Side-chain changes in a minibinder against ribosomal protein uL13

The target is large ribosomal subunit protein uL13 from the DPANN group.

Target sequence: MKPEKVDLVIDAKNATLGRLASYSAKRALMGKTIAIVNCNEALVVGKPKMIINEYKETRQRGGASLHGPFFPKSPERIVKRTIRGMLSYKQARGKEAFRRIKCYNEIPDEYKDAKRLAAGKEKSGKTIKLANLSKEI

Starting binder sequence: DEEKQRIFNELMLPVLFIAILFVMQLDSTEEEFLDEMYEEALAQAKDDGLEDLYTDEEFAERFNGHKAELIRIYNRMKKKKEEFEAEHQ

A model of the two together, with the target as the first chain:
Amino acid sequence: MKPEKVDLVIDAKNATLGRLASYSAKRALMGKTIAIVNCNEALVVGKPKMIINEYKETRQRGGASLHGPFFPKSPERIVKRTIRGMLSYKQARGKEAFRRIKCYNEIPDEYKDAKRLAAGKEKSGKTIKLANLSKEI
Amino acid sequence: DEEKQRIFNELMLPVLFIAILFVMQLDSTEEEFLDEMYEEALAQAKDDGLEDLYTDEEFAERFNGHKAELIRIYNRMKKKKEEFEAEHQ
Repeated sequence: MKPEKVDLVIDAKNATLGRLASYSAKRALMGKTIAIVNCNEALVVGKPKMIINEYKETRQRGGASLHGPFFPKSPERIVKRTIRGMLSYKQARGKEAFRRIKCYNEIPDEYKDAKRLAAGKEKSGKTIKLANLSKEI
Repeated sequence: DEEKQRIFNELMLPVLFIAILFVMQLDSTEEEFLDEMYEEALAQAKDDGLEDLYTDEEFAERFNGHKAELIRIYNRMKKKKEEFEAEHQ
């Protein structure tokens, strides 16, 4: 419950996942502590049906009669793990940078009056909200 | 042993979804991709409460059984990503 002081609050709303991760990783490597808010509003680049169909076809190759239930990860975890992929996680600096980043699906009360930085472009190619993509699978 | 493999295969289904997203959203080498998918599989096992079902060696061996499928996903999604980017240049 203790409020956490951060150097930057980054708004994931309308930010593409790759740009959000790149922007955040660079700042964390510089030593900034970061809160990423609105992760449920982050955007996935690509044609939605292509992504969904690729996954469904991959799943079917594994044997349709043995499929278990699906549990897509929450948007904040996907964002955080995408950022991990941008960092040199084998090195101590990458691990330290990763610890400086915290992700939230919505805006915590302690950050709702903070200035929020945008990392993504306002207009992009075909995208789908991360939260909506997980609903389709 | 057969049941443990079934459980591992089910654990990998969410990991395959993340793999598709990862390749589409980030630039990576095949090695970087496979390293990250191993970390994702470990995280999924923790989320599912399966941390103690496998020794570290067993986990790595069973993950290695999925590497060929992950590499196929990597190559297929790399191609689709390049095609998407060419359309939106």

All structures and binding changes described here are computational predictions, not measurements.

The first mutant carries p.Met24Gly and p.Arg76Lys on the binder, and its predicted affinity decreases relative to the parent sequence, the best design at any given point. In the parent, Met24 in helix 1 rests against target Val45 and Met50, while Arg76 in helix 3 forms a salt bridge with target Glu54 and a hydrogen bond with target Thr58. The mutant cannot be placed reliably on the target. Glycine removes a hydrophobic side chain and may loosen the helix, but the two effects cannot be separated. Neither mutation is kept.

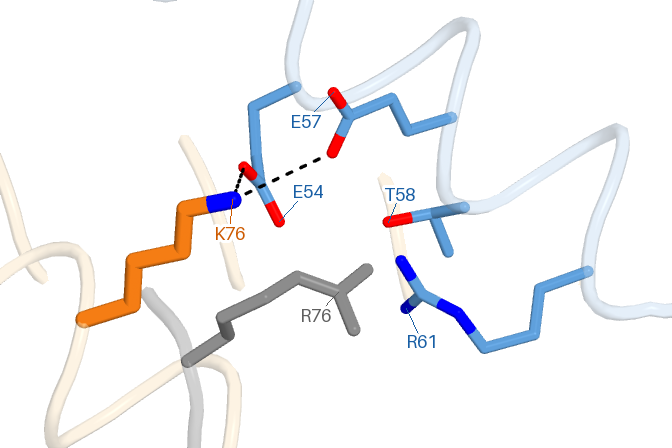
The p.Arg76Lys site, with the old side chain in gray, the new one in orange, and target Glu54, Glu57, Thr58 and Arg61 in blue. Only one of the repeated predictions is pictured each time, with dashes for its possible hydrogen bonds; only those that persist from model to model count as bonds in the text.

Under p.Glu36Gly, the computed affinity moves upward. Binder Glu36 in helix 2 forms a salt bridge with target Arg84, whereas glycine only grazes target Gly85. Polar links to target Lys73 disappear, but binder Pro14, Ile18 and Phe22 gain contacts with target Phe71, Arg81 and Met86, respectively. Removing the side chain may let helix 1 settle closer, which would outweigh the lost charge pair. This mutant becomes the parent sequence.

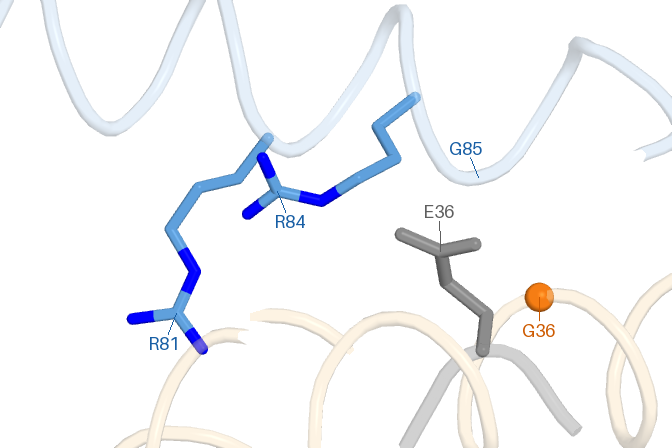
The p.Glu36Gly site with target Arg81, Arg84 and Gly85.

For p.Leu26Tyr with p.Glu31Tyr, the prediction is much worse binding. In the parent, loop residue Leu26 nestles against target Gly18, Thr82 and Met86, and binder Glu31 pairs with target Lys90. No dependable arrangement emerges for the mutant. A hydroxyl in a largely nonpolar patch could be costly, but so could the change at position 31, and both are dropped.

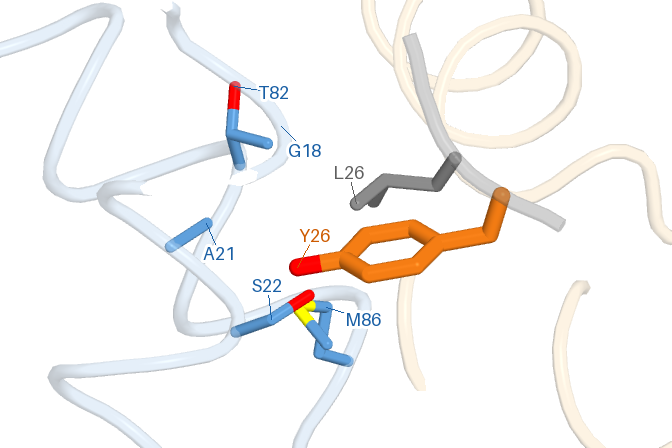
The p.Leu26Tyr site, overlaid on the parent pose, with target Gly18, Thr82 and Met86.

On this prediction, p.Leu26Arg with p.Ile73Thr would make binding weaker. Binder Arg26 still touches target Met86 and adds a hydrogen bond to the backbone of target Gly85, but gives up leucine's contacts with target Gly18 and Thr82. Binder Thr73 loses a marginal contact with target Thr58. The new hydrogen bond may be poor compensation for nonpolar packing, although either mutation could be responsible. The parent sequence stands.

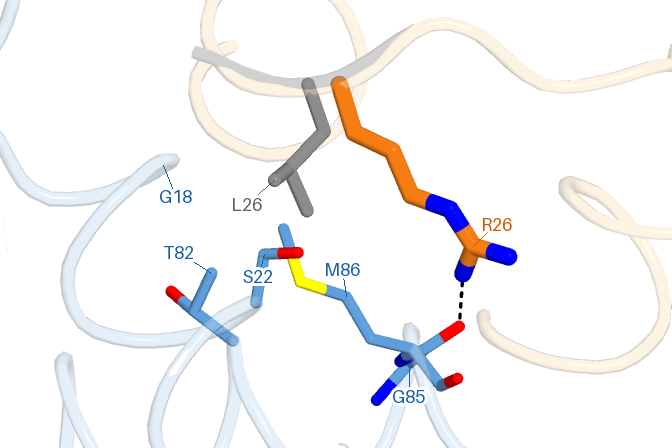
The p.Leu26Arg site with target Gly18, Thr82, Gly85 and Met86.

With p.Glu32Tyr and p.Phe84Gln on the binder, predicted affinity decreases sharply. Binder Glu32 has no consistent partner, but Phe84 in helix 3 lies across target Val45, Gly46, Lys47, Gly125 and Lys126. The mutant's position on the target is uncertain. Replacing a broad ring with a polar amide is a plausible cause, though not an isolated one, and the pair is discarded.

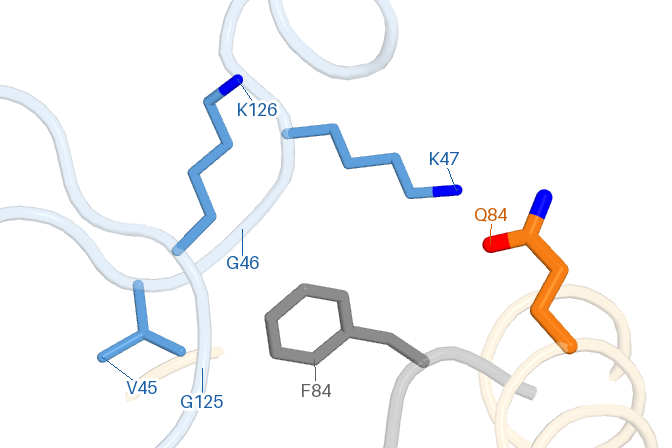
The p.Phe84Gln site, overlaid on the parent pose, with target Val45, Gly46, Lys47, Gly125 and Lys126.

Under p.Leu16Tyr and p.Glu40Val, the modelled affinity moves far upward. Binder Tyr16 leans on target Thr58, as leucine does. Binder Val40 gives up salt bridges to target Arg81 and Arg84 and only brushes the surface, yet its neighbours engage more fully: binder Glu39 packs against target Arg84, while binder Ala43 touches target Arg81 and binder Asp47 forms a salt bridge to it. A shorter side chain may again help helix 2 seat itself, but the credit belongs to the pair. Both mutations enter the parent sequence.

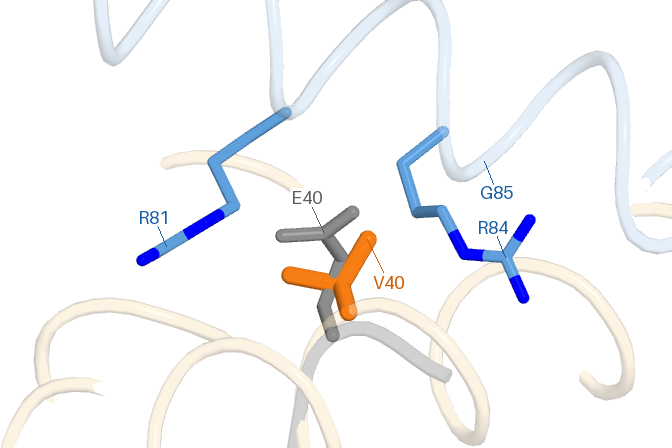
The p.Glu40Val site with target Arg81, Arg84 and Gly85.

In short, p.Phe22Tyr is expected to leave binding about the same. Either ring at this helix 1 position covers target Gly85 and Met86, and tyrosine adds a hydrogen bond to that glycine's backbone. The bond may only repay the cost of stripping water from the hydroxyl. The binder keeps Phe22.

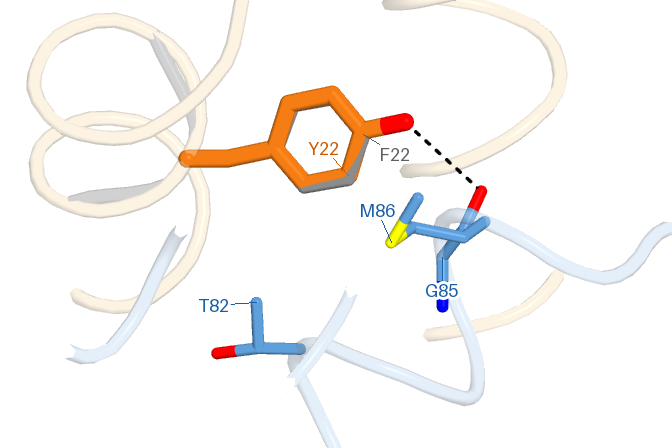
The p.Phe22Tyr site with target Thr82, Gly85 and Met86.

As modelled, p.Leu26Phe would make binding no different. The ring retains leucine's contacts with target Gly18 and Met86 and also reaches target Ala21 and Thr82, while binder Gln25 loses its packing against target Val44 and Val45. The patch seems to accept a larger hydrophobic group, with gains and losses cancelling. The binder keeps Leu26.

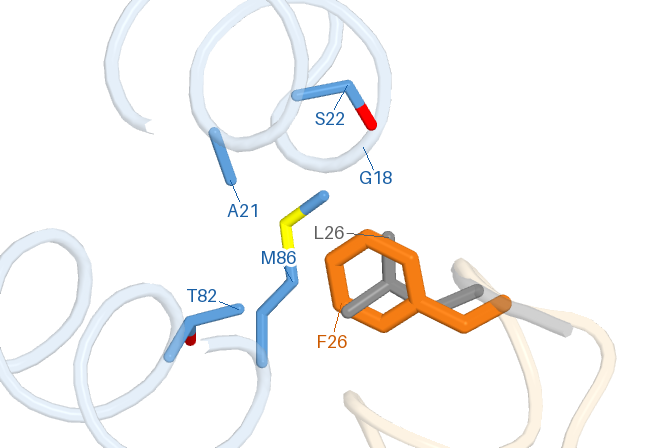
The p.Leu26Phe site with target Gly18, Ala21, Thr82 and Met86.

The mutant with p.Gly36Ile and p.Arg72Lys has lower predicted affinity than the parent sequence. Binder Ile36 presses on target Gly85, and binder Phe22 loses its hold on target Gly85 and Met86. In helix 3, Lys72 lacks the contact that arginine makes with target Arg61. Bulk at position 36 may prop the surfaces apart, as glutamate appeared to, although this pair does not prove it. Neither mutation is retained.

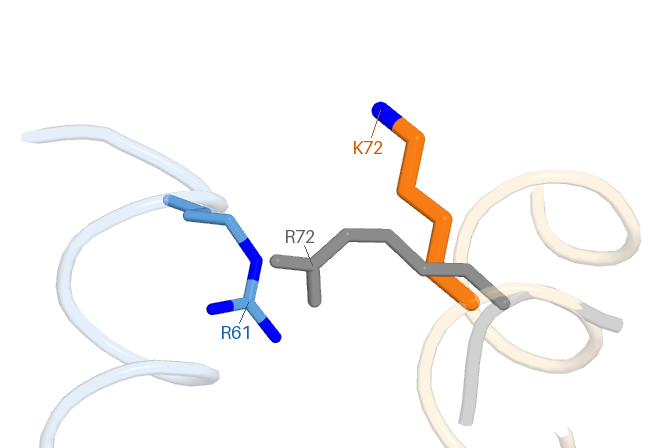
The p.Arg72Lys site with target Arg61.

Under p.Gln25Phe and p.Asp47Gln, the computed affinity falls steeply. Binder Gln25 fits against target Leu17, Val44 and Val45 and hydrogen bonds to the backbone of the last, while binder Asp47 bridges target Arg77 and Arg81. The mutant yields no trustworthy complex. Phenylalanine cannot supply that hydrogen bond and glutamine has no charge to offer the arginines, so either loss could matter. The parent sequence is unchanged.

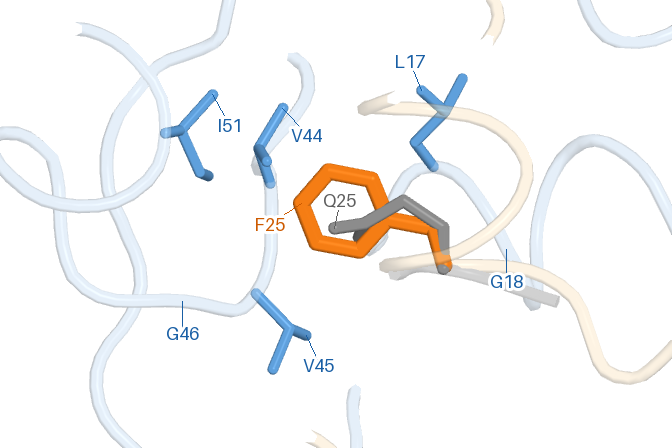
The p.Gln25Phe site, overlaid on the parent pose, with target Leu17, Val44 and Val45.

The prediction for p.Leu13Val is essentially no change in binding. Binder Leu13 in helix 1 touches target Arg59 and makes a backbone hydrogen bond to target Tyr55. Valine packs against both of these residues, which suggests that either aliphatic side chain serves. Leucine stays.

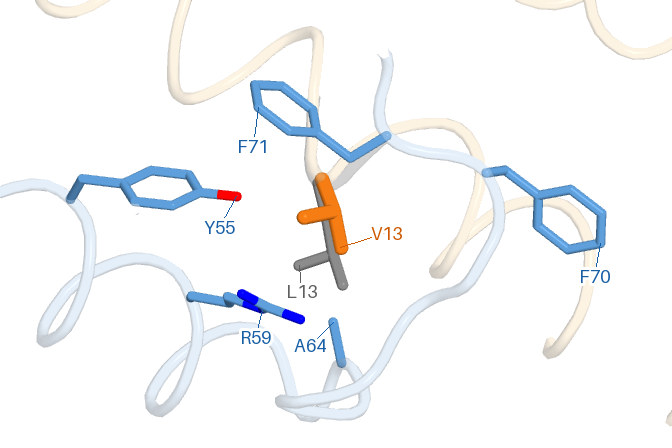
The p.Leu13Val site with target Tyr55, Arg59, Phe70 and Phe71.

On this prediction, p.Lys80Arg would make binding neither stronger nor weaker. Both side chains extend from helix 3 to target Met50, and arginine adds a salt bridge with target Glu54. Charge pairs that compete with water often contribute little, which may apply here. Lysine stays.

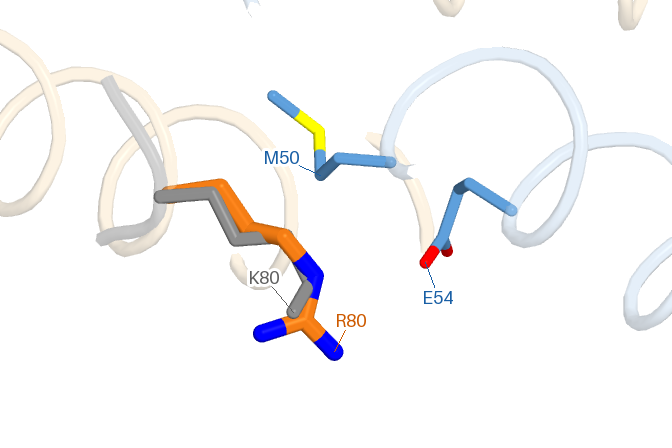
The p.Lys80Arg site with target Met50 and Glu54.

With p.Glu31Tyr and p.Glu69Trp on the binder, predicted affinity decreases greatly. Binder Glu69 forms a salt bridge with target Arg61 that tryptophan cannot make, whereas binder Glu31 has no stable contact in this parent. The mutant has no well-defined placement. The lost bridge is a natural suspect, but p.Glu31Tyr also accompanies an earlier large drop and may do harm that the contacts do not explain. Both mutations are set aside.

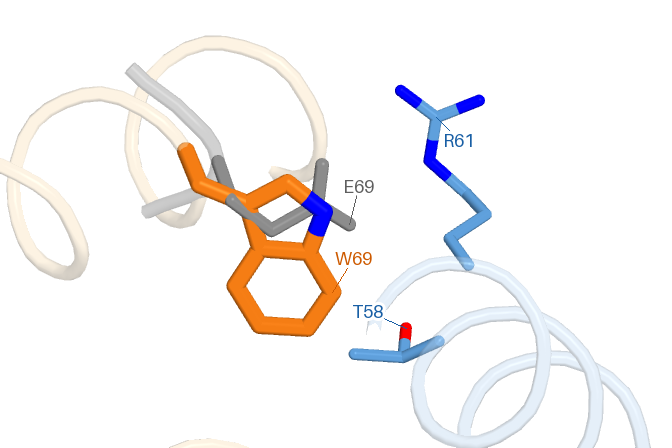
The p.Glu69Trp site, overlaid on the parent pose, with target Thr58 and Arg61.

Under p.Arg72Ala, the modelled affinity hardly moves. Binder Arg72 lies against target Arg61 despite their like charges, and alanine removes both the packing and the repulsion, while binder Arg76 now sits near that same target arginine. These effects may offset one another. The mutation is not carried forward.

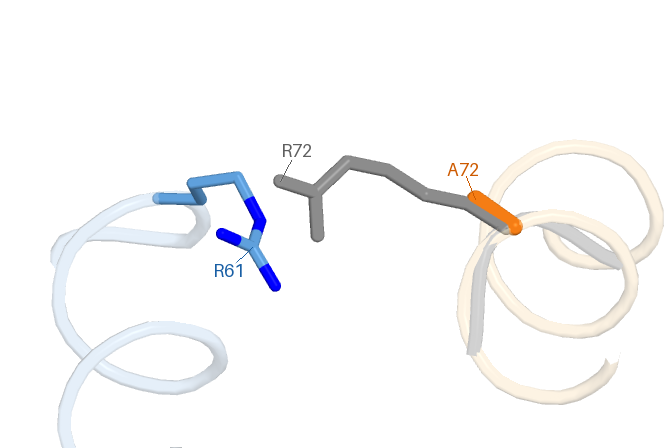
The p.Arg72Ala site with target Arg61.

For p.Glu39Gly, the expectation is better binding. Binder Glu39 touches target Ser88 and forms a salt bridge with target Arg84, whereas glycine merely skims target Arg84 and Tyr89. Binder Val40 now packs against target Arg84, and binder Met77 against target Met50. Once more, trimming a glutamate from helix 2 appears to let other residues fit more closely. This mutant becomes the parent sequence.

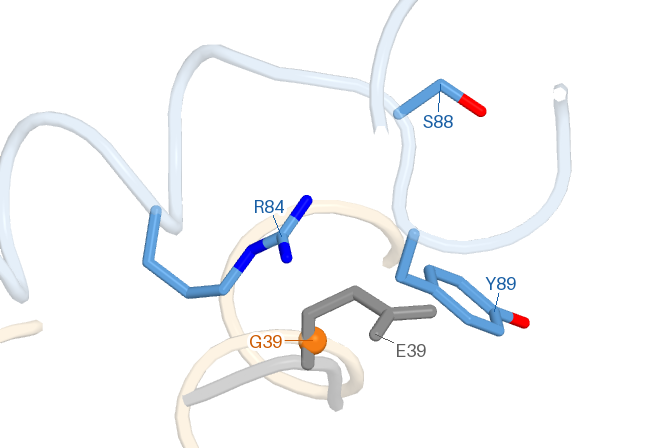
The p.Glu39Gly site with target Arg84, Ser88 and Tyr89.

As computed, p.Arg76Met would make little difference to binding. Binder Arg76 forms salt bridges with target Glu54 and Glu57, while methionine simply rests against the former. Binder Arg72 gains a hydrogen bond to target Thr58, which may help compensate. The charge at position 76 seems dispensable, but the parent sequence keeps arginine.

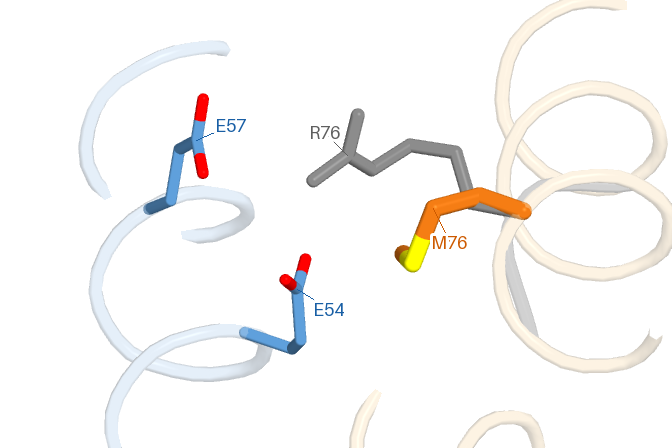
The p.Arg76Met site with target Glu54 and Glu57.

The mutant with p.Tyr16Phe and p.Phe84Met roughly matches the parent sequence in predicted affinity. Binder Phe16 preserves the contact with target Thr58 without a hydroxyl. Binder Met84 touches only target Gly46, where the ring also covers target Val45, Lys47 and Lys126. Unless the two mutations mask each other, hydrophobic character may matter more than aromaticity at position 84. Neither is adopted.

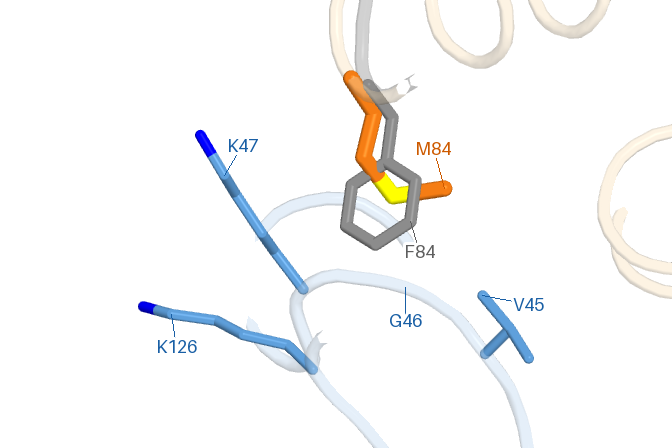
The p.Phe84Met site with target Val45, Gly46, Lys47 and Lys126.

The highest-ranked design in the series combines p.Leu16Tyr, p.Glu36Gly, p.Glu39Gly and p.Glu40Val. Its interface is modelled with confidence, and its predicted binding is far better than that of the starting binder.

Final binder sequence: DEEKQRIFNELMLPVYFIAILFVMQLDSTEEEFLDGMYGVALAQAKDDGLEDLYTDEEFAERFNGHKAELIRIYNRMKKKKEEFEAEHQ

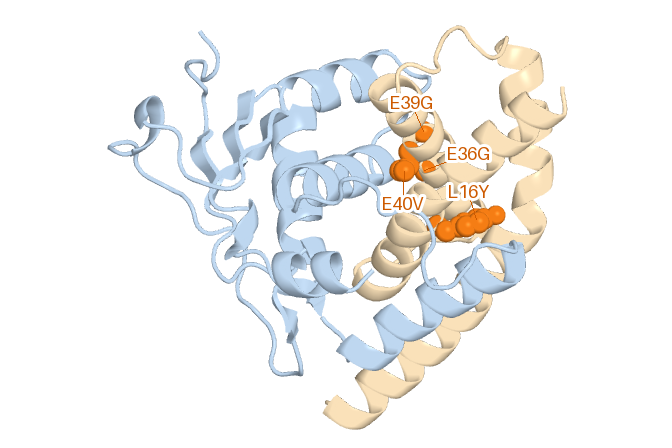
The whole final complex, with the target in pale blue, the binder in pale orange, and side chains that differ from the start as orange spheres.

The predictions favor a binder with a largely hydrophobic face on helix 1. Binder Phe17, Ile18, Ile20 and Leu21, none of them varied here, cover a surface that includes target Leu17, Tyr55 and Ile78. Binder position 13 accepts leucine or valine, positions 16 and 22 accept phenylalanine or tyrosine, and loop position 26 accepts leucine or phenylalanine. Binder Met24 and the backbone-bonding Gln25 are best preserved, although each is changed only in a double mutant.

On helix 2, the predictions favor glycine at positions 36 and 39 and, in company with Tyr16, valine at 40. Target Arg81 and Arg84 might seem to call for glutamates there, but close fit appears to count for more, with binder Asp47 supplying negative charge farther along. On helix 3, the favored designs keep Glu69 opposite target Arg61 and a hydrophobic residue at 84, while positions 72, 76 and 80 allow some latitude. The changes to avoid, on the evidence of paired mutations, are bulk at binder position 36, arginine or tyrosine at 26, tyrosine at 31, glutamine at 84, and loss of the acids at 47 and 69.